# Side-chain swaps in a minibinder against a VRR-NUC domain protein

The target was a VRR-NUC domain-containing protein from a marine sediment metagenome. Its binding site spanned strands, loops and helices, mixing hydrophobic side chains with polar groups and exposed backbone.

Target sequence: MKESDLKKTVKDYLQIGMNQGKWYYDRLNSGYAFVGTPQHPRRIKLCREGTSDFMVIMGVPVIDQWDNEAPIHRGCLVRLIFLELKSEKGKQRQEQEWFQKDVEEQGAEYFIIHSIEELQEILG

Starting binder, 66 residues: QQGLSFQELMIQIAAEDGEEEFDIMEFIKPLLKAKEDIDKNGNKILIVYIKSKKTGETEPYTFKLQ

Backbone model:
Amino acid sequence: MKESDLKKTVKDYLQIGMNQGKWYYDRLNSGYAFVGTPQHPRRIKLCREGTSDFMVIMGVPVIDQWDNEAPIHRGCLVRLIFLELKSEKGKQRQEQEWFQKDVEEQGAEYFIIHSIEELQEILG
Amino acid sequence: QQGLSFQELMIQIAAEDGEEEFDIMEFIKPLLKAKEDIDKNGNKILIVYIKSKKTGETEPYTFKLQ
């Protein structure tokens, strides 16, 4: 499967889950956005080189096991997941490796996926 | 399809702060500390608190999970 085909499949899967309230996702784009007015245009540099293809945010309930009937605290761990899509033989570039290190150091998760099945195992 | 996407929010915040770029790393900790809530219509939402560089005040931003 080509990387572009995988991106379309992953986007559709993430969108379905978001419509069902399972997670929030967005595509992360490098490049620039153009803002301001026609008289005073500006540009804003978007994500840095090496940024993953997608970002997923989902909540994971925390339930204290001695209070399994009702949690005392409303707790929710947030999983922040960055997804880099590669073809079957695709490999991470150096800029993507640095991005992975930086986000993981702050407590986010990062995965390289080659198929929709791998994504389903991660978000499962 | 209500509200801003994360990327649209990042652009709006950078524009309001007068910045020419933003760093996604500045958003990771706020996102990890986000809170789940339920809006007035019963929808699950994610509330993220982001500090404005222009005012220094922390403001809430809402993402719909459903």

All structures and binding changes here were computed by a model, not measured. Each design was built on, and compared with, the current lead, initially the starting binder.

## Design 1: L31K and L65N

Swapping in L31K and L65N was predicted to impair binding severely. In the binder's second helix, Leu31 had rested against target Ile57 and Leu80, whereas Lys31 found no stable contact. Near the binder's end, Asn65 traded leucine's packing on target Tyr24 for a hydrogen bond to the Met18 backbone. Both swaps put polar groups on greasy surfaces, so either could have been responsible.

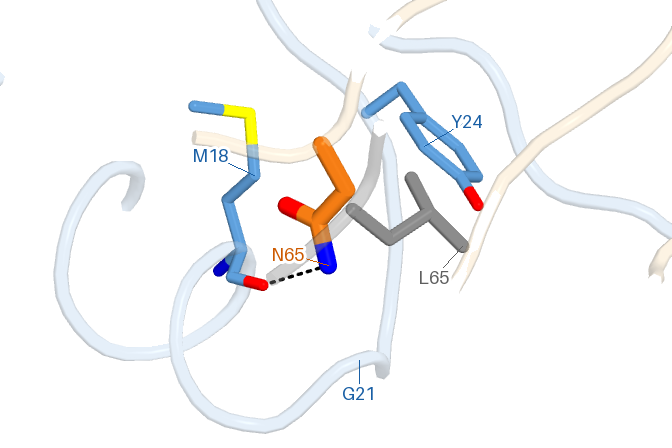
L65N near target Met18, Gly21 and Tyr24, with the old binder laid onto the new pose, the old side chain gray, the new orange and the target's residues blue. In every panel, a dashed line is a polar contact in that particular model; the description keeps to bonds found in a majority of the models.

## Design 2: I11V

With I11V, the design ranked about the same. In the binder's first helix, Ile11 had touched target Ala33 and Leu46. The shorter valine touched Ala33 and Ile44, while binder Ala14 lost Ile44. One hydrophobic arrangement apparently substituted for another, and the swap was not kept.

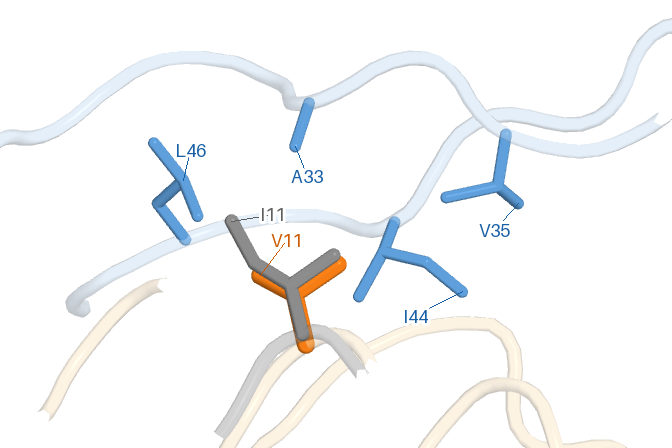
I11V beside target Ala33, Val35, Ile44 and Leu46.

## Design 3: E20D and A34K

E20D with A34K brought a large predicted loss. Binder loop residue Glu20 had formed a backbone hydrogen bond with target Lys45, and Ala34, in another loop, had grazed target Val78. The model could not place this variant reliably, so contacts could not explain the loss.

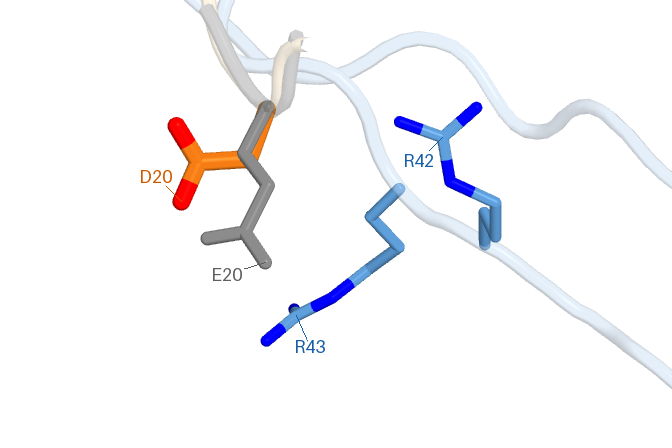
E20D near target Arg42 and Arg43.

## Design 4: E20S and F63I

E20S and F63I left predicted binding essentially unchanged. Ser20 kept the bond to target Lys45, which required only backbone atoms. On the binder's third strand, isoleucine lay against target Tyr24 as phenylalanine had, suggesting that a ring was unnecessary. Neither swap was retained.

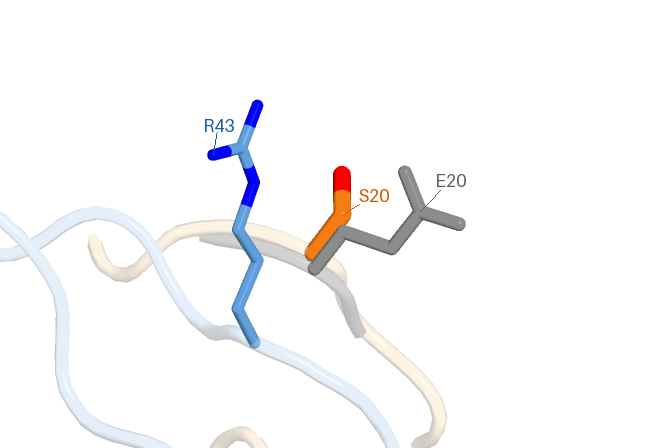
E20S near target Arg43.

## Design 5: E57K

The charge reversal E57K ranked level with the current lead. Neither residue at this third-strand binder position made lasting contact with the target, which probably explained the indifference. Glu57 stayed.

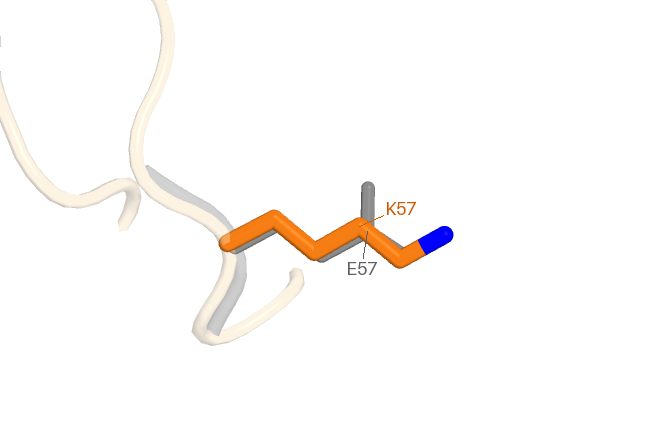
E57K, with no target residue close enough to be drawn.

## Design 6: I11N and A14S

The design carrying I11N and A14S was predicted to bind worse. Binder Ile11 had nestled against target Ala33 and Leu46, and Ala14 against Ile44. Asn11 only skimmed Ile44 and Leu46, and Ser14 hardly reached Ile44. Polar side chains seemed ill suited to this hydrophobic patch, though their separate effects were unknown.

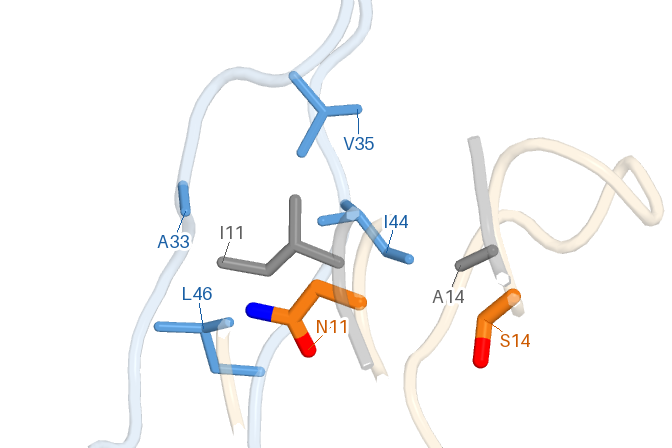
I11N and A14S facing target Ala33, Val35, Ile44 and Leu46.

## Design 7: F22I and A34T

F22I and A34T were predicted to improve binding. Binder loop residue Phe22 had leaned on target Leu46 and Cys47. Ile22 kept Leu46 and added a backbone hydrogen bond to Lys45, perhaps because a branched side chain favors an extended backbone. Thr34 pressed on target Val78, which alanine had only brushed. This comparison could not divide the credit, and both swaps entered the current lead.

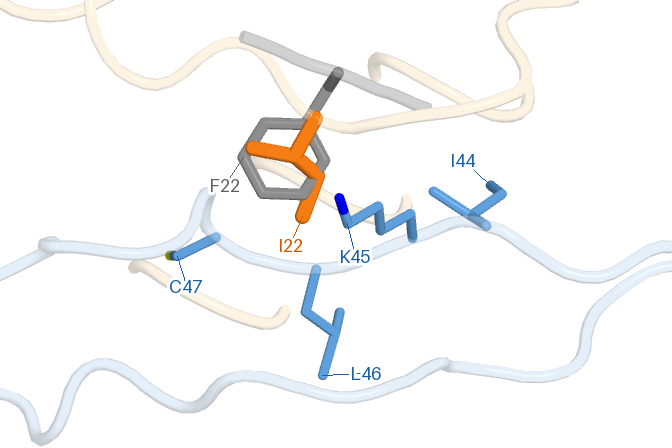
F22I alongside target Ile44, Lys45, Leu46 and Cys47.

## Design 8: I11V and E36F

Adding I11V and E36F gave a predicted gain. Binder Val11 again exchanged target Leu46 for Ile44. On the binder's first strand, Glu36 had scarcely met target Gly59 and Cys76, but Phe36 lay across Ile57, Met58 and Gly59. Since I11V alone had been neutral in the starting binder, the likelier cause was the ring covering a nonpolar surface. Both swaps were carried forward.

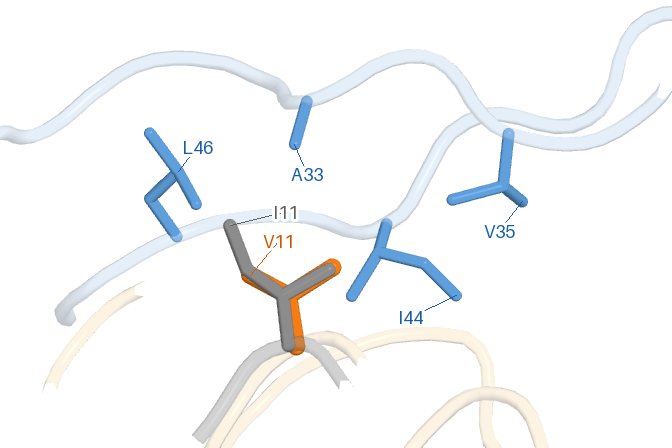
I11V among target Ala33, Val35, Ile44 and Leu46.

## Design 9: L31V and F36L

With L31V and F36L, the design ranked far lower. Binder Val31 still reached target Ile57 and Leu80, but Leu36 left the ring's patch at Ile57, Met58 and Gly59 for Cys76. Binder Leu32 also lost target Leu80. The contacts pointed toward the missing ring, although neither swap was isolated.

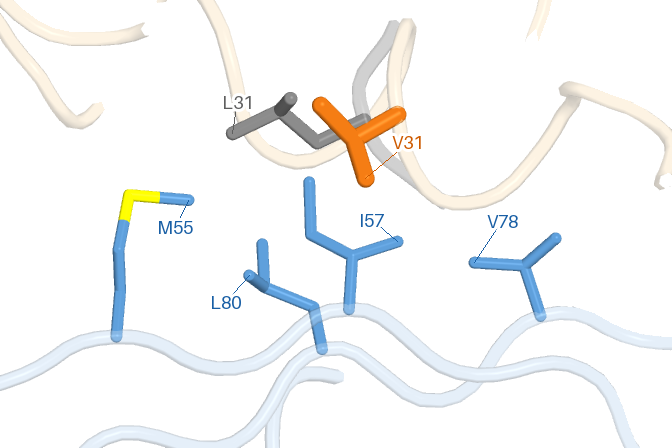
L31V near target Met55, Ile57, Val78 and Leu80.

## Design 10: T34A

The reversion T34A was predicted to boost binding. In the current lead, binder Thr34 had only grazed target Ile57 and Val78, and alanine just grazed Val78, so contacts offered little explanation. The result suggested that F22I had driven the gain in design 7. The current lead now carried Ala34.

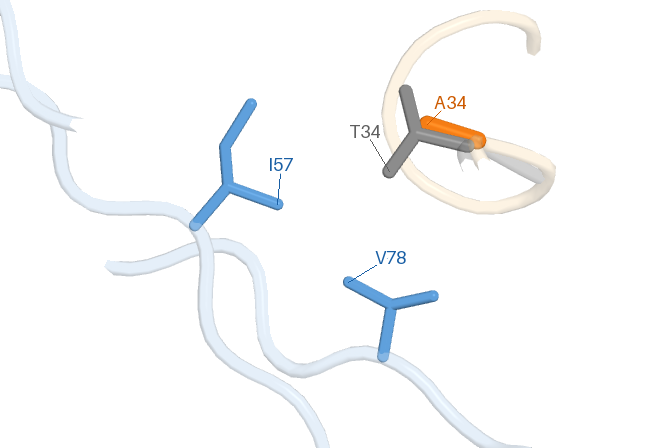
T34A beside target Ile57 and Val78.

## Design 11: L32S

L32S made no appreciable difference to predicted binding. Leu32, in the binder's second helix, had sat against target Leu80 and Gly107, while serine made only glancing contact with Val78 and Leu80. That packing was apparently dispensable, but Leu32 remained.

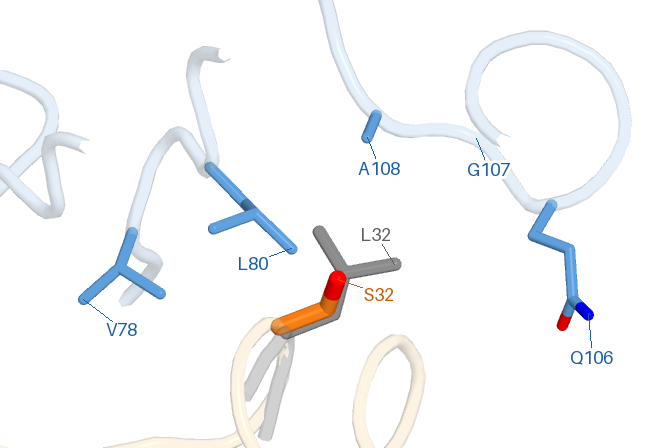
L32S near target Val78, Leu80, Gln106, Gly107 and Ala108.

## Design 12: K33A and F36V

Together, K33A and F36V were predicted to diminish binding. Binder position 33, in the second helix, had no persistent target contact before or after. Phe36 had covered target Ile57 and Met58, whereas valine just brushed Gly59 and Val78. Binder Lys44, Leu46 and Leu65 also lost contacts. Removing the ring was again the more plausible cause.

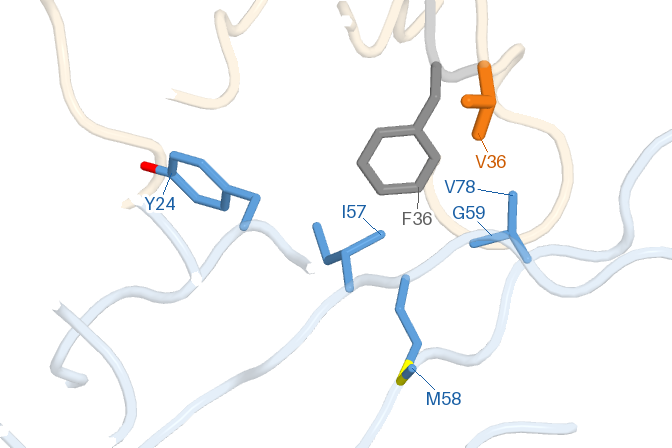
F36V near target Tyr24, Ile57, Met58, Gly59 and Val78.

## Design 13: I24P and A34E

A large predicted loss followed I24P and A34E. Ile24, in the binder's second helix, had engaged target Leu28 and Phe82, and proline held neither. Proline also lacks a backbone hydrogen-bond donor and could have distorted the helix. Glu34 grazed target Val78 as alanine had, but a charge beside that nonpolar residue might have added to the cost.

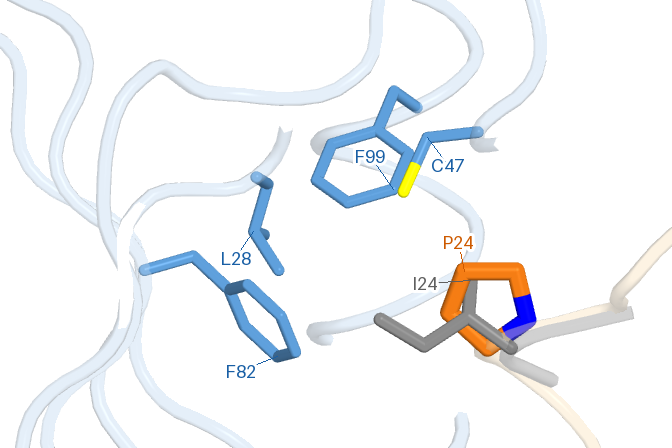
I24P facing target Leu28, Cys47, Phe82 and Phe99.

## Design 14: E20M and L31A

The design with E20M and L31A ranked about even with the current lead. Binder Met20 preserved the backbone bond to target Lys45, while Ala31 kept Leu80 but lost Ile57. Position 31 thus seemed to need little bulk, strengthening the case against F36L in design 9. Neither swap was adopted.

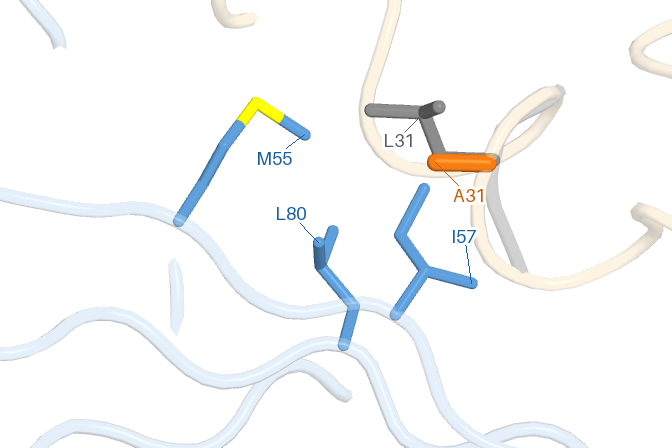
L31A beside target Met55, Ile57 and Leu80.

## Design 15: Q7E

Predicted binding held steady with Q7E. In the binder's first helix, glutamate preserved glutamine's hydrogen bonds to target Asp26 and the Asn29 backbone. It added another to Asn29 and exchanged packing on Leu28 for Leu46. Similarly shaped side chains apparently served equally well, and Gln7 stayed.

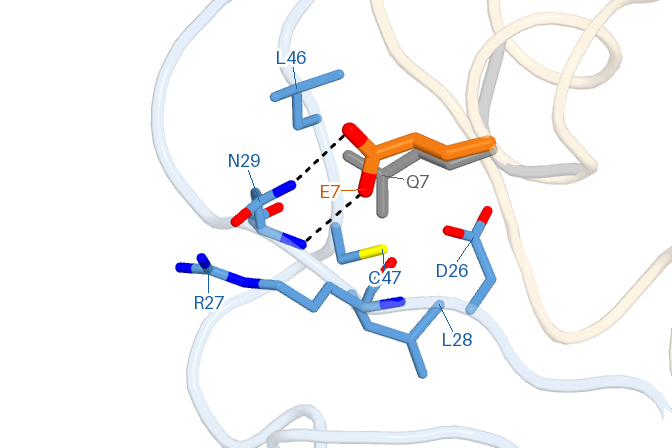
Q7E near target Asp26, Arg27, Leu28, Asn29, Leu46 and Cys47.

## Design 16: A34I and K44R

With A34I and K44R, the binder was predicted to bind far worse. Ile34 settled onto target Ile57 and Val78, while binder Phe36 and Leu46 both lost Ile57. On the binder's second strand, Arg44 loosened lysine's contact with target Gly21. Isoleucine may have crowded its neighbors off Ile57, though arginine's contribution could not be separated.

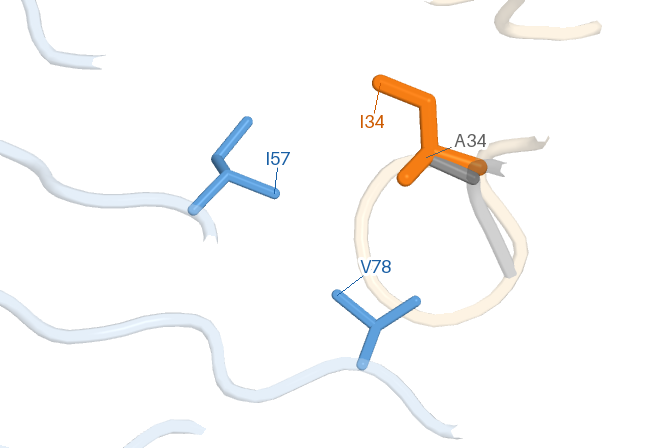
A34I against target Ile57 and Val78.

## What the predictions favored

The best binder was design 10, which ranked far higher than the start and had a confidently modelled interface. It carried I11V, F22I and E36F.

Final sequence: QQGLSFQELMVQIAAEDGEEEIDIMEFIKPLLKAKFDIDKNGNKILIVYIKSKKTGETEPYTFKLQ

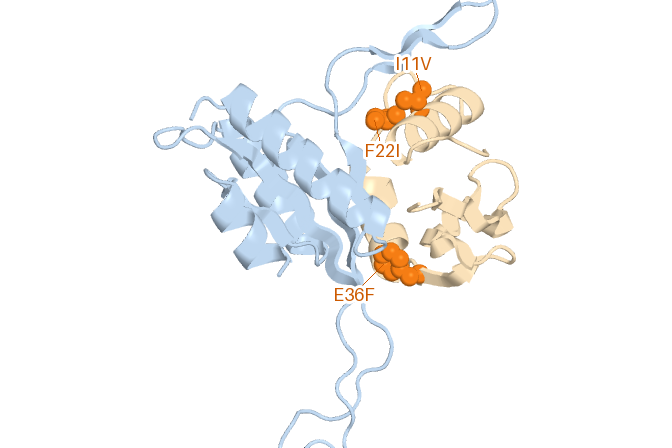
The final complex, with the target pale blue, the binder pale orange and side chains that differ from the start as orange spheres.

The predictions favored hydrophobic coverage anchored by backbone hydrogen bonds. On the binder, that meant phenylalanine at 36 over target Ile57 and Met58, isoleucine at 22 beside Lys45 and Leu46, and valine or isoleucine at 11 near Ala33. Binder Ile24 on target Leu28 and Phe82, and Leu65 on Tyr24, also appeared worth keeping. Binder Phe6, Met25 and Ile28 supplied further packing but were never varied.

Binder position 20 bonded through its backbone and accepted serine or methionine, while 7, 32, 57 and 63 tolerated the swaps tried. Position 31 accepted a smaller nonpolar residue, and 34 did best as alanine.

The changes to avoid were inferred mostly from paired swaps. The predictions disfavored polar residues at binder positions 11, 14, 31 and 65, proline at 24, smaller aliphatic replacements for Phe36, and bulk or charge at 34.